# Mutating a minibinder against a Bacteroidota helix-turn-helix domain protein

Target sequence: MTTKESFGEHIRALRENQKLPLRKVAAALDIDPSTLSKIERGERSANKEMLPLLADLFNESEEDLGLILMSDKVAYDLMQEENPDQILKVAEEKIKYLKNKNLQQGSLDL

Starting binder: MKSRREILEELLDRVEEDYEERGYEIEERARERGRERSRETLRELSRLDRAFQRQSRILERLLAQ

The two are predicted to dock like this:
Amino acid sequence: MTTKESFGEHIRALRENQKLPLRKVAAALDIDPSTLSKIERGERSANKEMLPLLADLFNESEEDLGLILMSDKVAYDLMQEENPDQILKVAEEKIKYLKNKNLQQGSLDL
Amino acid sequence: MKSRREILEELLDRVEEDYEERGYEIEERARERGRERSRETLRELSRLDRAFQRQSRILERLLAQ
Repeated sequence: MTTKESFGEHIRALRENQKLPLRKVAAALDIDPSTLSKIERGERSANKEMLPLLADLFNESEEDLGLILMSDKVAYDLMQEENPDQILKVAEEKIKYLKNKNLQQGSLDL
Repeated sequence: MKSRREILEELLDRVEEDYEERGYEIEERARERGRERSRETLRELSRLDRAFQRQSRILERLLAQ
């Protein structure tokens, strides 16, 4: 797994390596084959509900797939800003604050 | 002798193979010309996607019968 590979590109590679047709993977996700093709090209976003299905289908780690998916989203959002490094620094402090707040309040339902 | 189901599944395979081949050709041509994200390339892919969606839905409905 490389940082140059998008989530869609990763899914396409897994499908092609196992020689599975679009329709079989799409059926496992309960979506149209054309929608899967758009996800593989990056024209449509995958959702988190697809992660366990894809992990089971491809015998991959759901955590690894989630990391790729979420890192793609974070990187795309940050690279649209002028100061991504500074935003990351502040975000780390906010994460520490939120983790402490979660421990005091239990599960958050914001 | 092939069953009705086997014939329809073979047609779906051919539709998907043709779709992927045509998509690859569009992507390859765009990459060679530096136009991977152009409106023209995206429109070509969109038209291909819509045709594929129609063909797939027809065959899937026939399979559901």

All structures and changes in binding described here were computed, not measured.

## 1. V15->F + Y19->F + Q53->E

The binder bearing V15->F + Y19->F + Q53->E was predicted to fall far short of the reference, initially the starting design. It could not be placed reliably on the target. On binder helix 1, V15 had made no stable contact, while F19 lacked the hydroxyl for hydrogen bonding to target S37 and R41. On helix 2, E53 put an acid where glutamine had hydrogen-bonded to target D32. Either of these last two changes could have been costly.

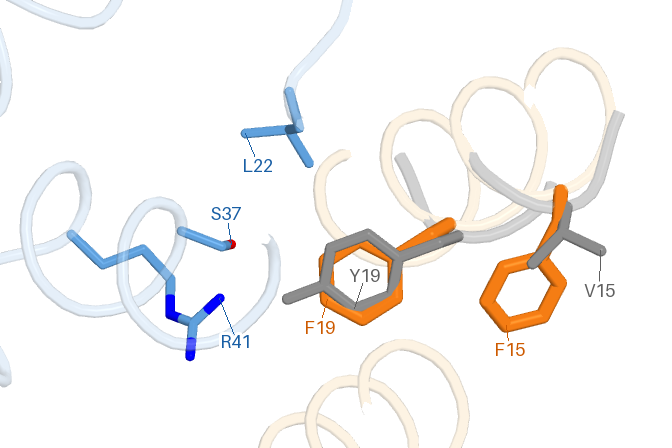
Y19->F and V15->F overlaid on the reference pose, with old side chains gray, new ones orange, and target L22, S37 and R41 blue. Only one of the repeated predictions is pictured each time, with dashes for its possible hydrogen bonds; the text goes by what most predictions agree on, which may be fewer bonds.

## 2. Y19->V + E20->I + L42->K

The predicted outcome of Y19->V + E20->I + L42->K was a large loss, with no dependable binding mode. Valine could not reproduce the tyrosine's hydrogen bonds, and isoleucine removed a salt bridge to target R15. L42 had only grazed target E43. The individual effects could not be separated.

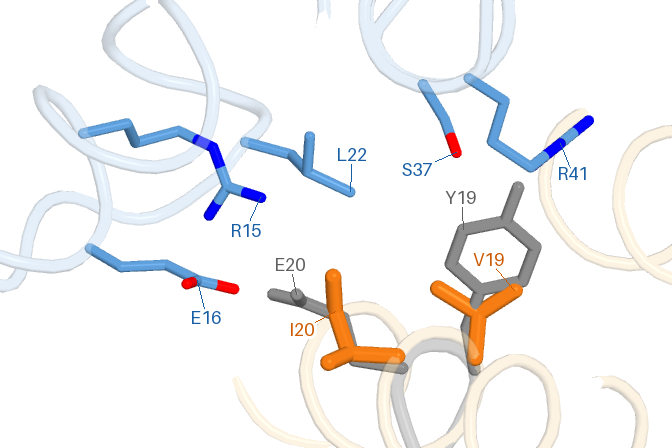
E20->I and Y19->V overlaid on the reference pose, with target R15, E16, L22, S37 and R41.

## 3. L12->W

L12->W left the binder far weaker in the prediction, and its position uncertain. The leucine, on helix 1, had rested against target R23. An indole may simply have been too bulky there.

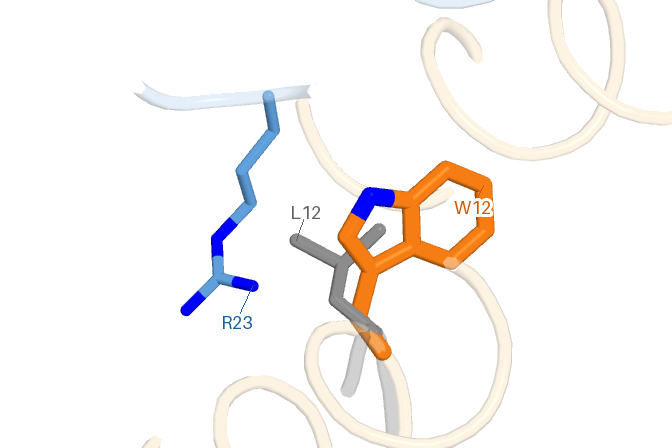
L12->W overlaid on the reference pose, with target R23.

## 4. D13->A + E16->D + Y19->F

The design carrying D13->A + E16->D + Y19->F greatly underperformed the reference in the model, and found no convincing orientation. It gave up the salt bridge from D13 to target R23, and the Y19 hydroxyl. It also shortened binder E16, which had lain against target P21 and L22 while hydrogen-bonding to the backbone of L22 and R23. Any of these could have mattered.

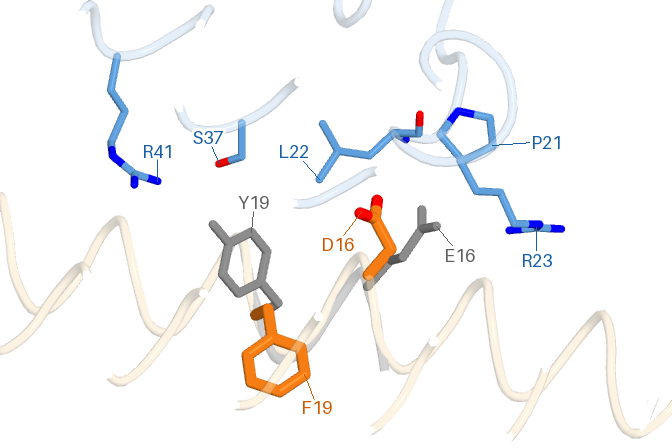
E16->D and Y19->F overlaid on the reference pose, with target P21, L22, R23, S37 and R41.

## 5. E16->K

For E16->K, the computed result was a severe loss, leaving the complex ill-defined. A carboxylate can accept hydrogen bonds from backbone amides such as those of target L22 and R23. Lysine cannot, and it would also have brought positive charge toward R23.

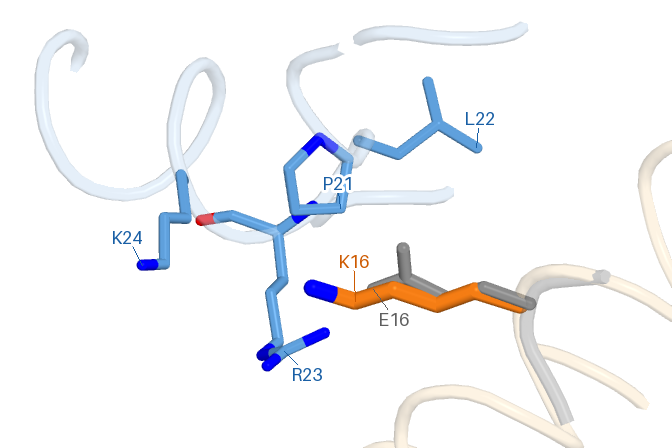
E16->K overlaid on the reference pose, with target P21, L22, R23 and K24.

## 6. E20->L

E20->L made for a stronger predicted binder, and became the reference. The glutamate, on helix 1, had formed a salt bridge with target R15 and touched L22, but it also sat near the target's own E16. Leucine merely brushed R15. Relieving the acid-acid repulsion perhaps outweighed the lost contacts.

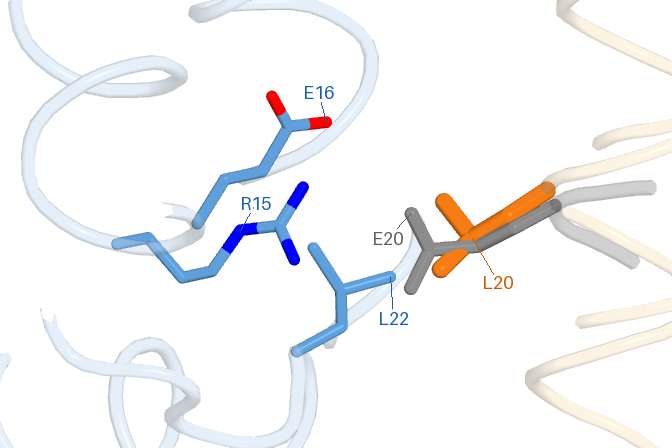
E20->L with target R15, E16 and L22.

## 7. D13->N + F52->M + R57->K

The binder with D13->N + F52->M + R57->K was predicted to do much worse than the reference, and its placement was unreliable. Asparagine removed the charge paired with target R23, methionine replaced a ring seated on L22, P33 and S34, and lysine altered the partner of D32. Each mutation looked conservative, but the combination was not tolerated.

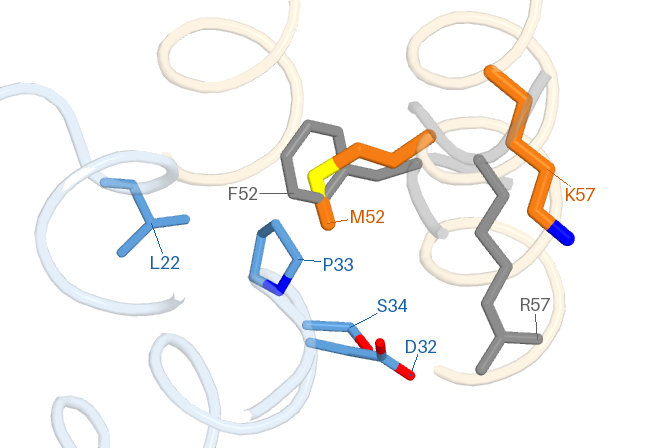
F52->M and R57->K with target L22, D32, P33 and S34.

## 8. E16->L

The modelled effect of E16->L was a steep decline, with no well-defined complex. In this reference, binder E16 had added a salt bridge with target R23 to its backbone hydrogen bonds. Leucine could in principle cover P21 and L22, but offered nothing polar. Together with the lysine result, this suggested that the carboxylate was what counted.

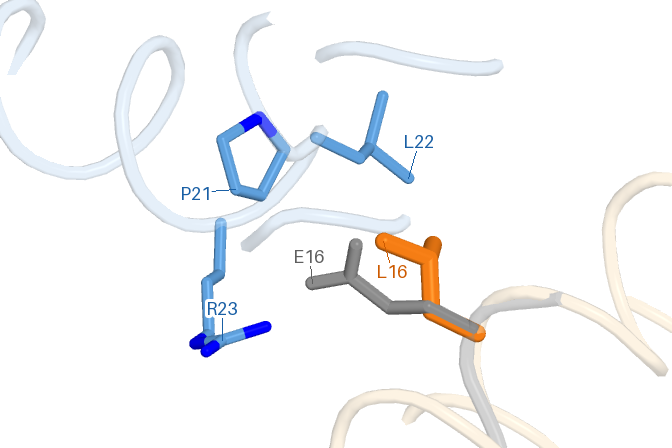
E16->L overlaid on the reference pose, with target P21, L22 and R23.

## 9. D49->F

D49->F left a much poorer predicted binder that did not settle on the target. D49, on helix 2, had lain against target K38 and formed a salt bridge with R41, though close to the acidic E43. Unlike at position 20, going nonpolar did not pay, probably because this ion pair mattered more or the ring did not fit.

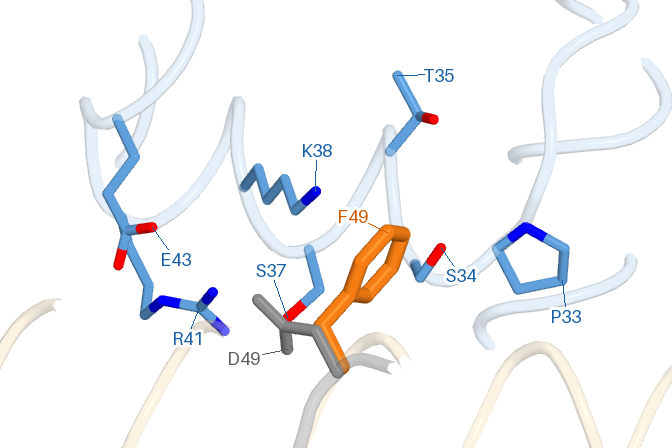
D49->F overlaid on the reference pose, with target P33, S34, T35, S37, K38, R41 and E43.

## 10. L45->W

The binder bearing L45->W outperformed the reference in the prediction and replaced it. Both side chains, on helix 2, leaned against target R41, but an indole offers an arginine a broader face and possible cation-pi attraction. That may explain a gain that came despite losing the salt bridge from binder E27 to target R12.

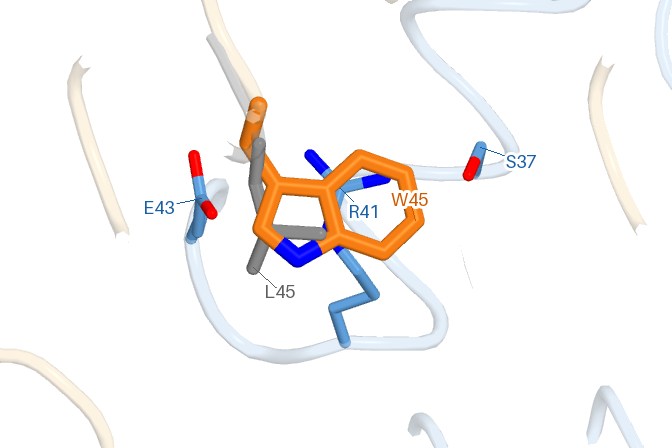
L45->W with target S37, R41 and E43.

## 11. D13->R + D49->T + R57->T

The computed outcome of D13->R + D49->T + R57->T was a heavy loss, without a trustworthy binding mode. The original residues had formed salt bridges with target R23, R41 and D32, respectively. None of the replacements could do so, and the arginine at 13 would probably have repelled R23. No single mutation could be blamed.

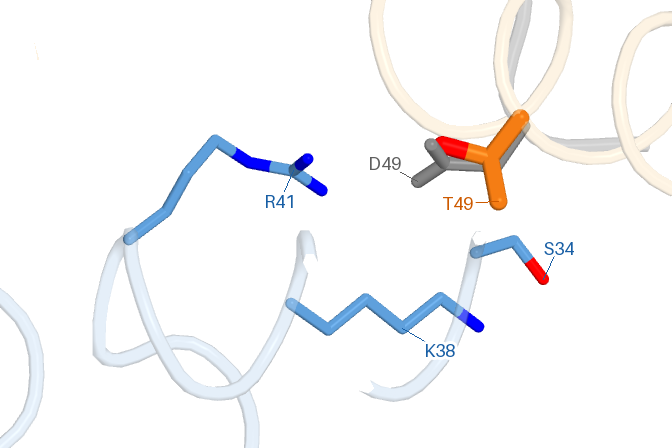
D49->T overlaid on the reference pose, with target S34, K38 and R41.

## 12. Y19->I

Y19->I left the binder far weaker by prediction, with its orientation unresolved. Tyrosine had combined a ring against target L22 and S37 with hydrogen bonds to S37 and R41. Isoleucine had neither the reach nor the hydroxyl. This showed the tyrosine's importance in isolation, though not which feature mattered more.

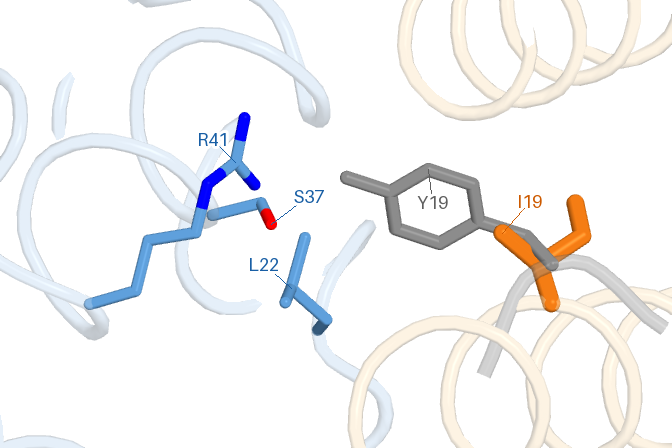
Y19->I with target L22, S37 and R41.

## 13. R57->Y

The design with R57->Y was predicted to perform about like the reference, and was not carried forward. The salt bridge from helix 2 to target D32 disappeared, and tyrosine found no lasting partner. Meanwhile binder E27 regained its bridge to target R12. Either that compensated, or the D32 pairing had contributed little.

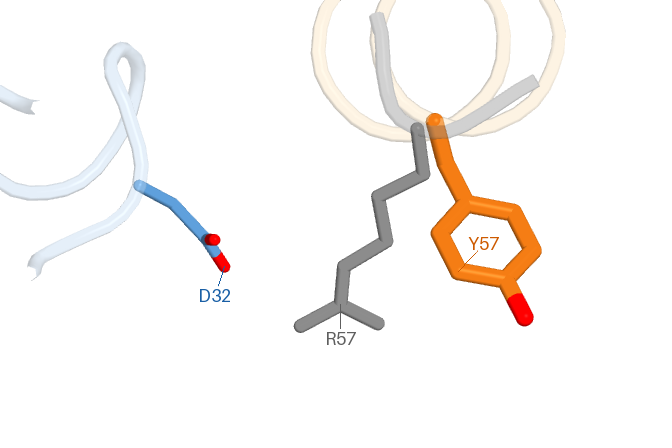
R57->Y with target D32.

## 14. Y24->H + E27->D + E60->M

The predicted result of Y24->H + E27->D + E60->M was an improvement, and this design became the reference. On helix 1, position 24 made no persistent contact before or after, and position 27 lost a glancing one with target R41. Late in helix 2, E60 had skimmed target R23, whereas M60 settled against P33. Binder L42 lost contact with target E43. The nonpolar contact with proline was a plausible source of the gain, but M60 was never tested alone.

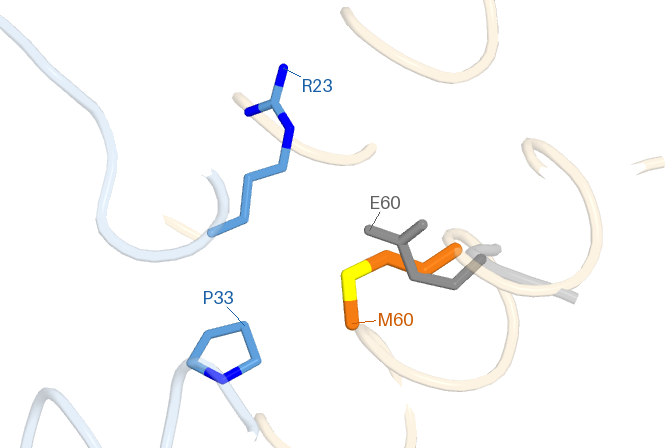
E60->M with target R23 and P33.

## 15. F52->S

F52->S yielded a weaker predicted binder. The phenylalanine, on helix 2, had covered target L22, P33 and S34, and serine held none of them. Binder L42, D49 and Q53 picked up contacts with target E43, S34 and D32, respectively, but these apparently could not replace the ring's hydrophobic surface.

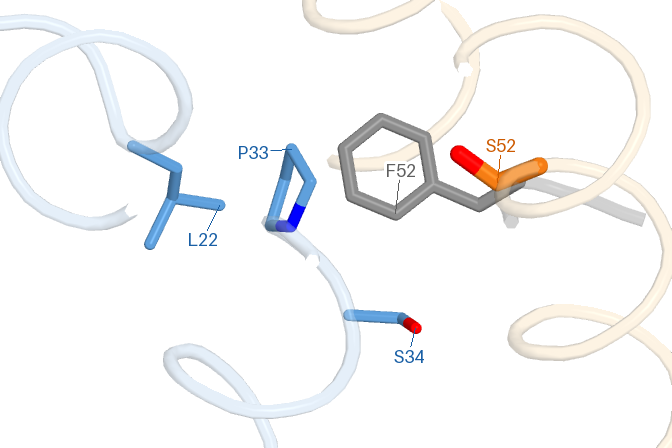
F52->S with target L22, P33 and S34.

## 16. E9->R + E16->I + D49->E

The binder bearing E9->R + E16->I + D49->E fell far below the reference in the model, and could not be positioned with certainty. Arginine reversed a charge at the fringe of target R23, isoleucine removed the hydrogen bond to the L22 backbone, and glutamate lengthened the partner of R41. Earlier results made position 16 the leading suspect, so this said little about glutamate at 49.

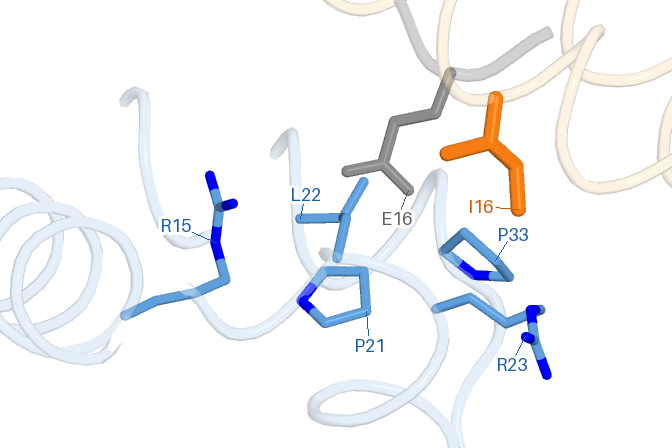
E16->I with target R15, P21, L22, R23 and P33.

## 17. D49->W

The predicted consequence of D49->W was a large loss, again with no credible complex. Like phenylalanine, tryptophan removed the charge paired with target R41 and added bulk beside K38. An aromatic ring suited the contact with R41 from position 45, but evidently not from 49.

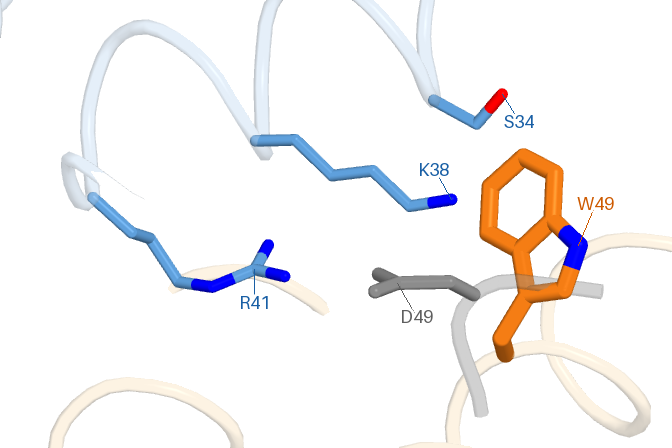
D49->W with target S34, K38 and R41.

## What the target wants

The best design came from step 14 and carried E20->L + Y24->H + E27->D + L45->W + E60->M. It was predicted to bind far better than the start, with a confidently modelled interface.

Final binder: MKSRREILEELLDRVEEDYLERGHEIDERARERGRERSRETLREWSRLDRAFQRQSRILMRLLAQ

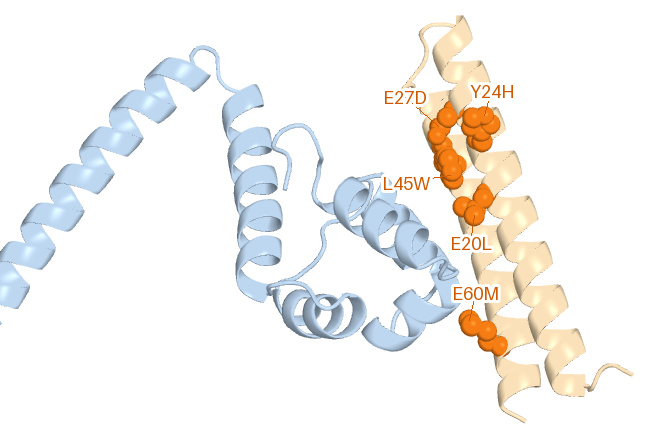
The final complex, with the target pale blue, the binder pale orange, and side chains that differ from the start as orange spheres.

On binder helix 1, the predictions favored glutamate at 16 for the backbone at target L22, and tyrosine at 19 for L22, S37 and R41. Target R23 was served by L12 and D13, although the aspartate was only ever changed in combinations. At 20, near target E16, leucine was preferred to an acid.

On helix 2, they favored tryptophan at 45 and aspartate at 49 around target R41, and phenylalanine at 52 over L22, P33 and S34. Methionine at 60 against P33 was promising, though not isolated. Q53 and R57 both engaged target D32, but R57 appeared replaceable.

The predictions argued against tryptophan at 12, basic or nonpolar residues at 16, aliphatic residues at 19, aromatic rings at 49, and a small polar side chain at 52.